# Side-chain preferences at a nanobody interface with an oxidoreductase domain

The starting design is a 117-residue nanobody (VHH) directed at an oxidoreductase FAD/NAD(P)-binding domain-containing protein from Cryobacterium sp. TMS1-20-1. All structures and outcomes here are computed predictions, and none has been measured in the laboratory.

Target sequence: MFTENARTSPRVVLIAAGIGVAPIRSLLETVSFAPGHATVLLRSHSVGDTYLVDELTDLCRLRGAQLRVIAGKRPKGVSTWLPADAAKAGITLKKIVPELTSSDIYICGPRPWTDAVVRDARSGGVPKKQIHYERFDW

Starting nanobody: QVQLQESGGGLVQPGGSLRLSCAASGSTISGNSVGWYRQAPGKQREPVAISFSSGFIFYAEPVKGRFTISRDNAQNKVYLQMNSLKPEDTAVYYCWLRNEATGRESWGQGTQVTVSS

Predicted complex (target, then binder):
Amino acid sequence: MFTENARTSPRVVLIAAGIGVAPIRSLLETVSFAPGHATVLLRSHSVGDTYLVDELTDLCRLRGAQLRVIAGKRPKGVSTWLPADAAKAGITLKKIVPELTSSDIYICGPRPWTDAVVRDARSGGVPKKQIHYERFDW
Amino acid sequence: QVQLQESGGGLVQPGGSLRLSCAASGSTISGNSVGWYRQAPGKQREPVAISFSSGFIFYAEPVKGRFTISRDNAQNKVYLQMNSLKPEDTAVYYCWLRNEATGRESWGQGTQVTVSS
């Protein structure tokens, strides 16, 4: 379970895939932020595929967080956490969340996907101490 | 080859709205990634809103909540609804299509959007 140790910014970015949605949803209930200072990114296989999407939509609305669903399959052997077409177009975590470097980043998902998200965040200039993650080995 | 024709640009006051349209020919938008880029004077072309073939919709942060991209597959068109326009939205807006089978990108000629008092 994530904790708020080492927070360096009032802004947070919560990023989830697969069963990692549940820990991120729990974090969204308790993490401290002012309205407009949180972004939640959900990675799913297809549009409308996530069983917690409606619940997260309501919670984000209630707390003033932004929810964005990133739909699409990750082909085998692809090193990006984004759908292949978005990655080919040069879309990065920094482009999705321009305030990335002034945010604490919380990531939960499968190990290779989580590692790819961390790499993208680091390439976008986020220091290691602002990145908090938990991986699932499959 | 693929041709993209934009329309709907123009001069509008701050707070106003415009709807950009892009008609595609020579390829279907179904199954492909389509969207809008813009280029302001002295700046690089940047993505504004993209409807990816995967179903992911990207909005640049300055336009999120104000702009909406949509498709009409039957008419082979892509739209950008632009609300609450600001002077910093002034740019040439380009329609973009990436053929996902070939990787080939196509661009329209651009349509000018000017937001000024």
């Amino acid at each position: 379970m994530f904790t708020e140790n080492a927070r360096t910014s009032p802004r947070v970015v919560l990023i989830a895939a697969g069963i990692g949605v549940a820990p991120i949803r729990s974090l969204l209930e308790t993490v401290s932020f002012a309205p407009g200072h949180a972004t939640v990114l959900l990675r799913s296989h297809s549009v409308g595929d996530t069983y917690l999407v409606d619940e997260l939509t309501d919670l984000c609305r209630l707390r003033g967080a932004q929810l964005r669903v990133i739909a699409g399959k990750r082909p085998k052997g692809v090193s990006t956490w984004l759908p292949a077409d978005a990655a080919k177009a040069g879309i990065t975590l920094k482009k999705i969340v321009p305030e990335l470097t002034s945010s604490d980043i919380y990531i939960c998902g499968p190990r290779p996907w989580t590692d790819a998200v961390v790499r993208d965040a680091r390439s976008g200039g986020v220091p290691k101490k602002q990145i908090h993650y938990e991986r699932f080995d499959w | 080859q693929v041709q993209l024709q934009e329309s709907g640009g123009g001069l509008v006051q701050p707070g106003g709205s415009l709807r950009l349209s892009c008609a595609a020919s020579g390829s279907t938008i179904s199954g492909n990634s389509v969207g809008w880029y813009r280029q302001a004077p002295g700046k690089q072309r940047e993505p504004v809103a993209i409807s990816f073939s995967s179903g992911f919709i990207f909005y640049a942060e300055p336009v999120k909540g104000r702009f909406t991209i949509s498709r009409d597959n039957a008419q082979n068109k892509v739209y950008l609804q632009m609300n609450s326009l600001k002077p910093e939205d002034t740019a040439v807006y380009y329609c973009w299509l990436r053929n996902e089978a070939t990787g080939r990108e196509s661009w329209g000629q651009g349509t000018q959007v000017t937001v000024s008092s």

Numbering is sequential along each chain and follows no antibody scheme. The nanobody sits mainly on its CDR2, where Phe52, Phe56 and Phe58 cover a largely nonpolar target surface that includes Ile70, Ala86, Ala89, Ile91 and Ile96. Binder Ser53 and Ser54 hydrogen-bond to target Asp85, at the start of a short helix, and CDR3 approaches the same helix. Framework residues Glu61 and Lys64 lie against target Pro98 and Arg68, respectively.

## CDR3 and CDR2 at the Asp85 helix

The first design, E100R, replaces a CDR3 glutamate that lies near the like charge of target Asp85. Swap in this arginine and the nanobody ends up a far weaker predicted binder, with no reliable placement on the target. Charge reversal might be expected to relieve repulsion, so the starting contacts do not explain the loss.

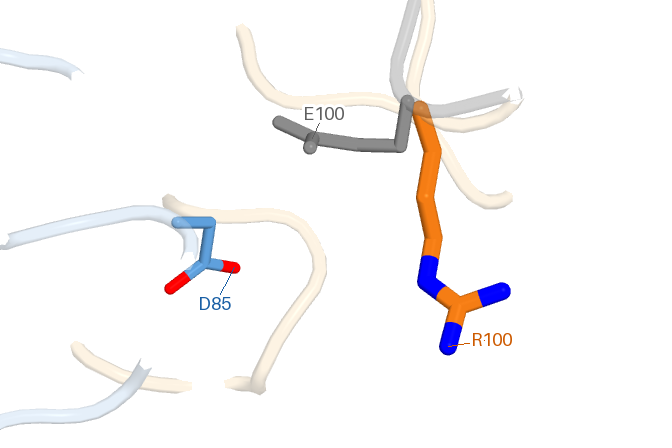
E100R overlaid on the earlier pose near target Asp85, with the old side chain gray, the new one orange and target residues blue. Only one of the repeated predictions is pictured each time, with dashes for its possible hydrogen bonds; a bond that most other predictions lack is treated as absent in the text.

R98N shortens a CDR3 arginine that rests against target Lys88 despite their shared positive charge. Under R98N, predicted binding is worse. Asn98 only grazes Asp85 and Lys88, although binder Ser33 gains a hydrogen bond to Asp85. The long arginine side chain probably provides contact that outweighs the repulsion.

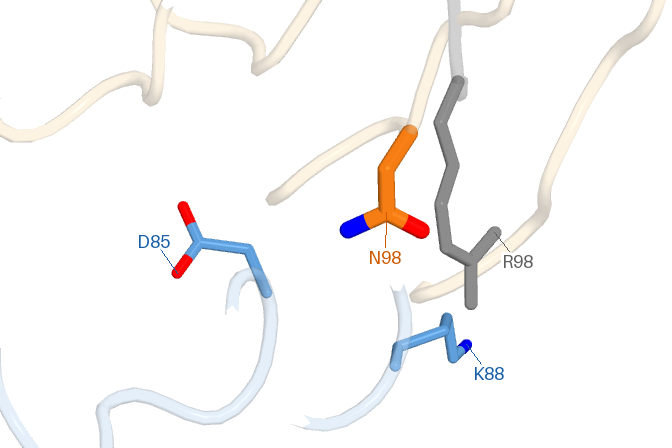
R98N beside target Asp85 and Lys88.

R98D gives the same arginine position a charge opposite to that of Lys88. Its modelled effect on binding is unfavorable. Asp98 packs against Lys88 and forms a salt bridge with it, while binder Ser33, Tyr37 and Trp96 gain contacts with the helix. However, binder Ser54 loses its contact with target Pro83 and a hydrogen bond to Asp85, suggesting that the salt bridge comes at the expense of the CDR2 fit.

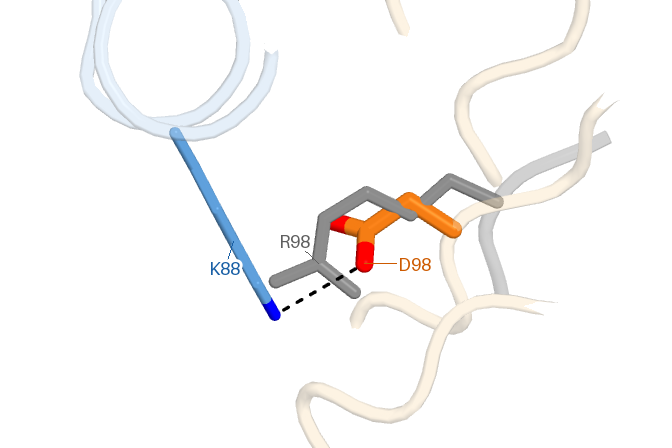
R98D beside target Lys88.

S54D replaces the CDR2 serine that touches target Pro83 and bonds to Asp85 through both backbone and side chain. With aspartate swapped in, predicted binding is much weaker and no dependable pose emerges. The likely cause is that a hydroxyl donor gives way to a carboxylate, which repels its former partner.

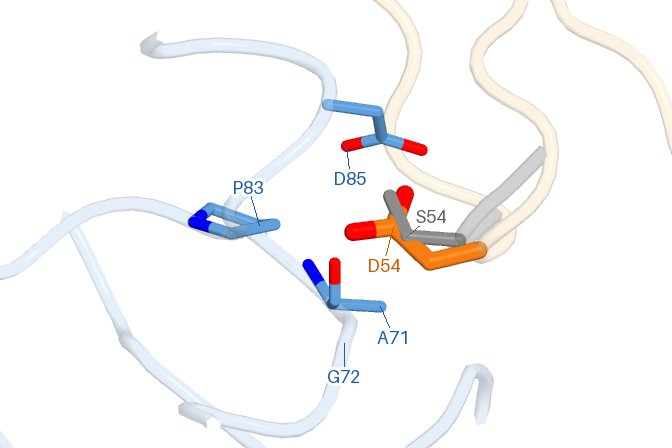
S54D overlaid on the earlier pose, with target Ala71, Gly72, Pro83 and Asp85.

## CDR2 across the nonpolar surface

I50E alters a CDR2 isoleucine that only brushes target Ile91. Under this substitution, computed binding is far worse, and the position of the nanobody becomes uncertain. A charge beside this nonpolar surface would probably shed water without finding a partner.

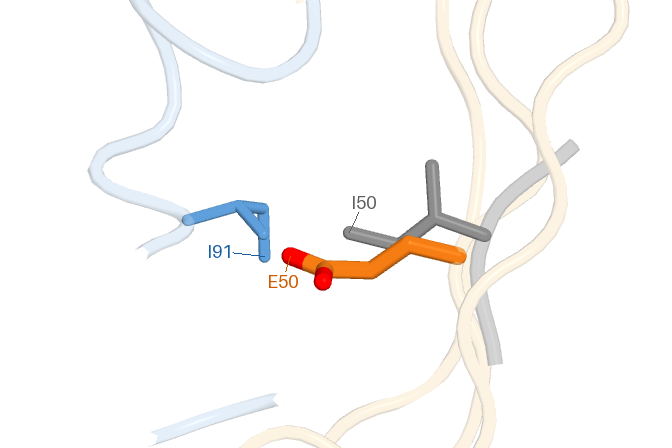
I50E near target Ile91.

F52N removes a binder ring that lies across target Asp85, Ala86, Ala89 and Ile91. The predicted effect on binding is unfavorable, and the complex cannot be modelled with confidence. A small polar amide presumably cannot cover the surface that the flat ring does.

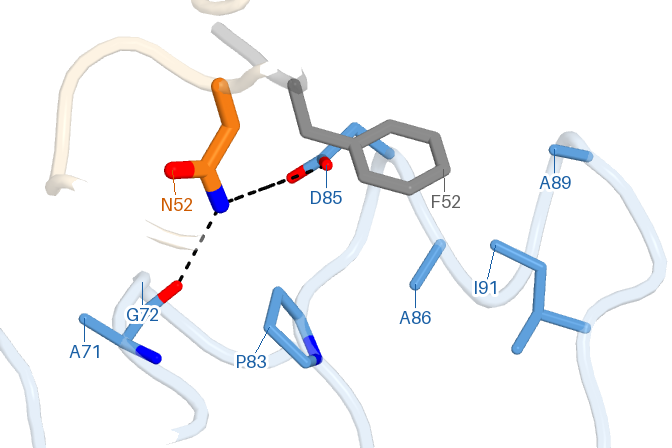
F52N among target residues including Asp85, Ala86, Ala89 and Ile91.

G55Q adds a side chain at a CDR2 position with no consistent target contact. Swap in glutamine and the nanobody is predicted to bind about as well as the best design so far. Gln55 makes only glancing contact with target Ser46, Val47 and Ala71, apparently too little to matter, and the substitution is not kept.

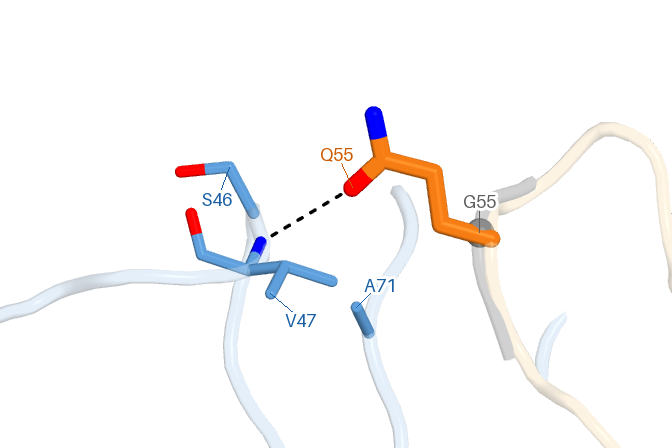
G55Q near target Ser46, Val47 and Ala71.

F58H changes the binder ring that rests on target Ile91, Lys95 and Ile96. Under F58H, predicted binding is much worse, with no trustworthy pose. Histidine is aromatic but smaller and more polar, and it probably suits the two isoleucines poorly.

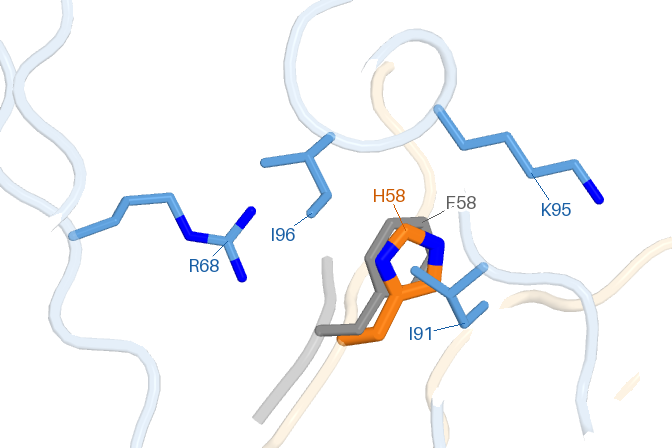
F58H with target Arg68, Ile91, Lys95 and Ile96.

## Binder positions surrounding Asp85

S53K replaces a CDR2 serine whose backbone and side chain both hydrogen-bond to target Asp85. The computed verdict on binding is favorable, and this becomes the best design so far. Lys53 keeps the backbone bond and gives up the side-chain one. A positive charge near Asp85 may help, but no salt bridge appears, so the contacts alone do not account for the gain.

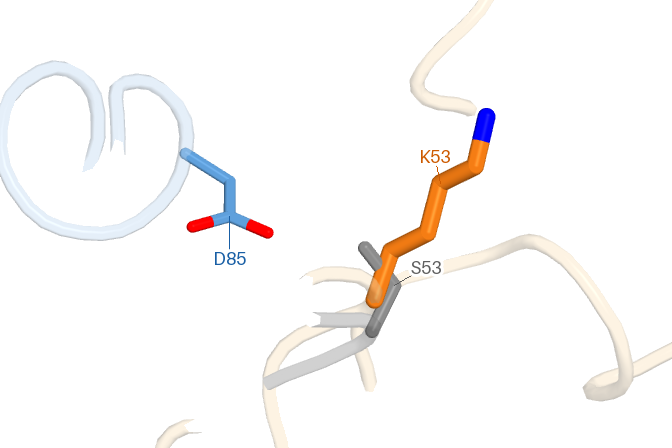
S53K beside target Asp85.

E100Y, made with S53K in place, exchanges the CDR3 glutamate near target Asp85 for an uncharged ring. Swap in tyrosine and the expected result is a far weaker binder that lacks a well-defined pose. Both arginine and tyrosine remove the like-charge pairing, and both fare badly. Glu100 may support the shape of CDR3, or the site may exclude larger residues.

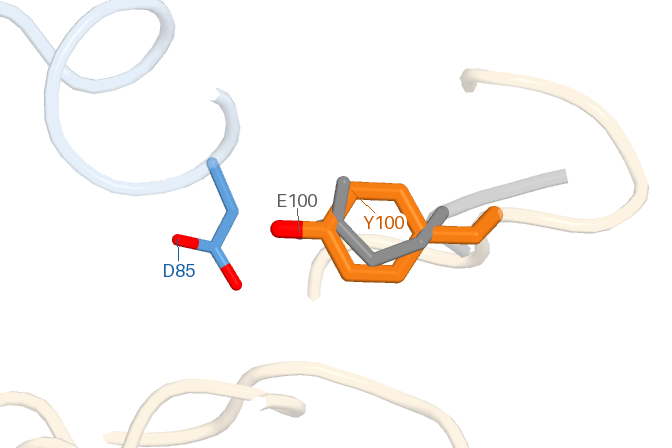
E100Y overlaid on the earlier pose near target Asp85.

R98M replaces the CDR3 arginine, which in the best design so far packs against target Lys88 and also hydrogen-bonds to the Asp85 backbone. Under R98M, modelled binding is worse. Met98 retains the packing but not the bond. Binder Ser33, Tyr37 and Ser54 pick up new contacts, yet Ser54 loses both bonds to Asp85 and Phe56 leaves target Ala86. Taken with the asparagine and aspartate results, this suggests that arginine's combination of reach and hydrogen bonding helps keep the nanobody seated.

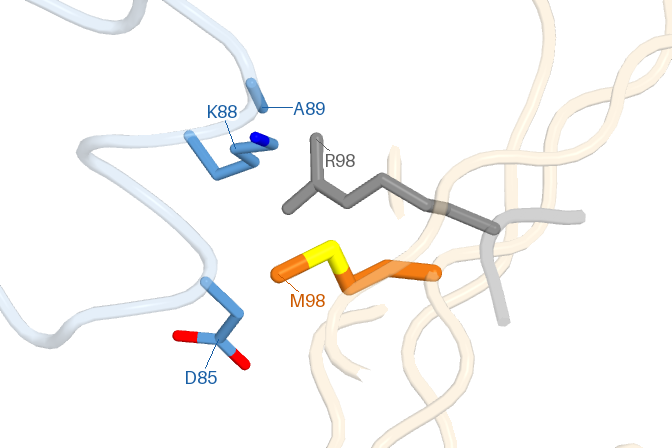
R98M with target Asp85, Lys88 and Ala89.

## The Ile91 patch and the Arg68 strand

F58W enlarges the binder ring lying on target Ile91, Lys95 and Ile96. The prediction for binding is strongly unfavorable, and no convincing pose is found. Since histidine also fares badly here, the site seems to need both the size and the nonpolar character of phenylalanine.

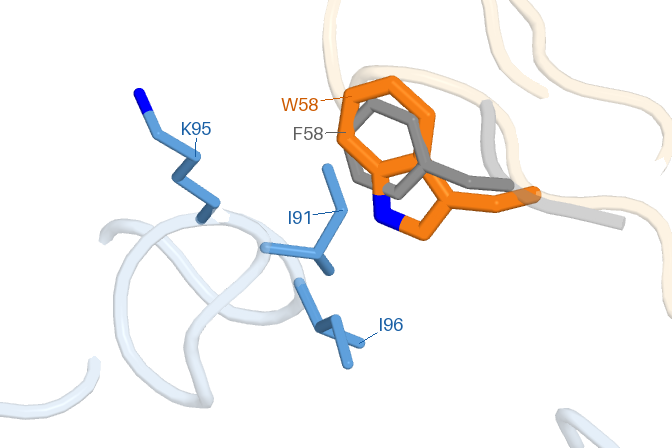
F58W overlaid on the earlier pose, with target Ile91, Lys95 and Ile96.

I57W replaces a CDR2 isoleucine that makes no persistent target contact. Swap in tryptophan and the nanobody ends up a stronger predicted binder, so I57W is carried forward with S53K. Trp57 packs against target Arg68, on a strand, and forms a backbone hydrogen bond with it. Binder Phe56 now reaches Arg68 and target Leu82, while binder Lys64 trades its like-charge approach to Arg68 for a bond to the Ile96 backbone. A broad indole suits an arginine neighbor, and it probably helps settle this edge of CDR2.

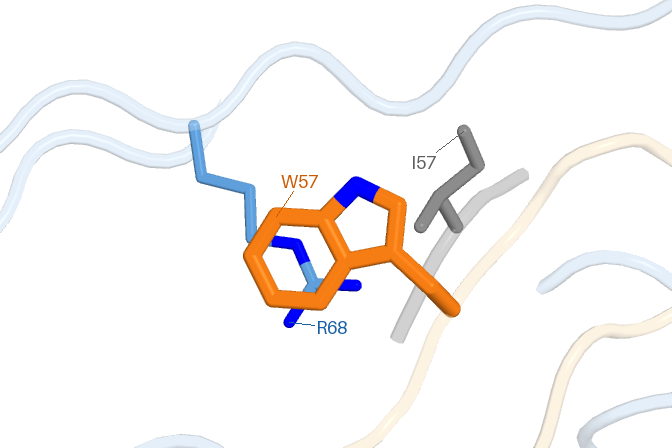
I57W beside target Arg68.

F52P substitutes proline for the binder ring spanning target Asp85, Ala86, Ala89 and Ile91. Under F52P, predicted binding is far worse, and the nanobody has no reliable placement. Like asparagine, proline likely leaves this surface uncovered, and it may also distort the CDR2 backbone.

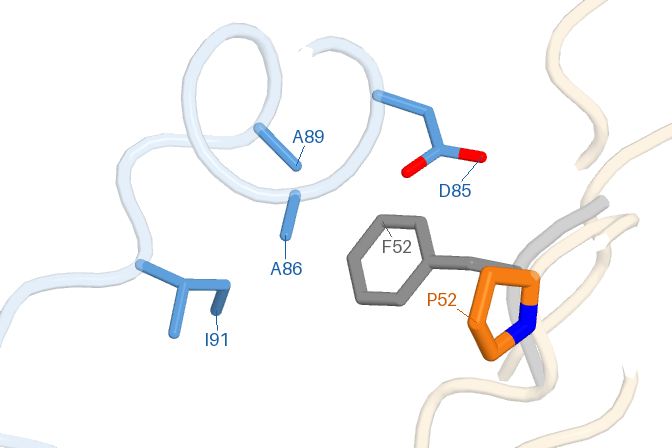
F52P overlaid on the earlier pose, with target Asp85, Ala86, Ala89 and Ile91.

I50Y changes a CDR2 isoleucine that has no stable target contact in the best design so far. The computed effect on binding is favorable, and the substitution is kept. Tyr50 packs against target Ala89 and Ile91, binder Phe56 gains contact with Ile91, and Ser54 again touches Pro83. The Lys64 bond to Ile96 is lost, as is a like-charge pairing of binder Glu61 with target Glu99. The ring appears to reach a nonpolar surface that isoleucine largely misses and glutamate suits poorly.

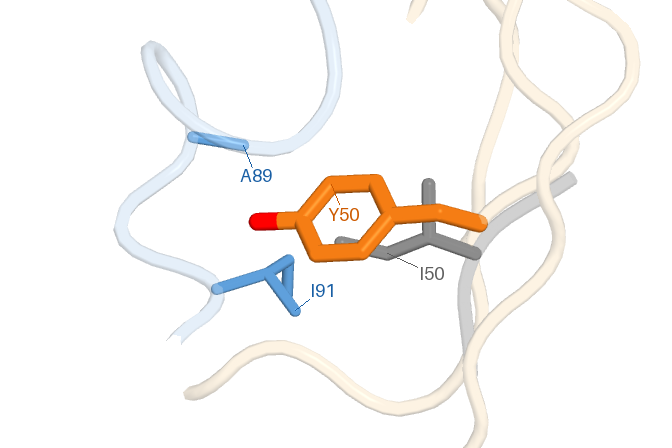
I50Y beside target Ala89 and Ile91.

## The interface as a whole

The best design overall is I50Y/S53K/I57W. It is predicted to bind far better than the starting nanobody, and its interface is modelled with confidence.

Final nanobody: QVQLQESGGGLVQPGGSLRLSCAASGSTISGNSVGWYRQAPGKQREPVAYSFKSGFWFYAEPVKGRFTISRDNAQNKVYLQMNSLKPEDTAVYYCWLRNEATGRESWGQGTQVTVSS

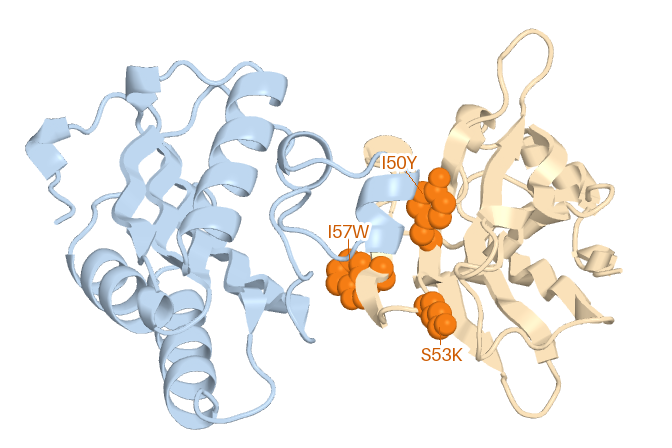
The final complex, with the target pale blue, the binder pale orange and the side chains that differ from the start as orange spheres.

The predictions favor an aromatic CDR2 face over the target surface around Ala86, Ala89 and Ile91. Binder positions 52 and 58 prefer phenylalanine, and position 50 prefers tyrosine. Phe56, though never varied, contacts a broad stretch from target Arg68 to Ile96, and tryptophan at binder position 57 extends the face over Arg68. Target Asp85 is the polar anchor, best served by Lys53, a small hydroxyl donor at 54 and the long, hydrogen-bonding Arg98. Position 55 accepts glutamine without predicted benefit.

The same predictions argue against acidic residues at binder positions 50 and 54, against losing the ring at 52, and against a larger or more polar ring at 58. They also favor keeping Arg98 and Glu100, since every tested removal of these apparent charge conflicts weakens modelled binding, even one that creates a salt bridge.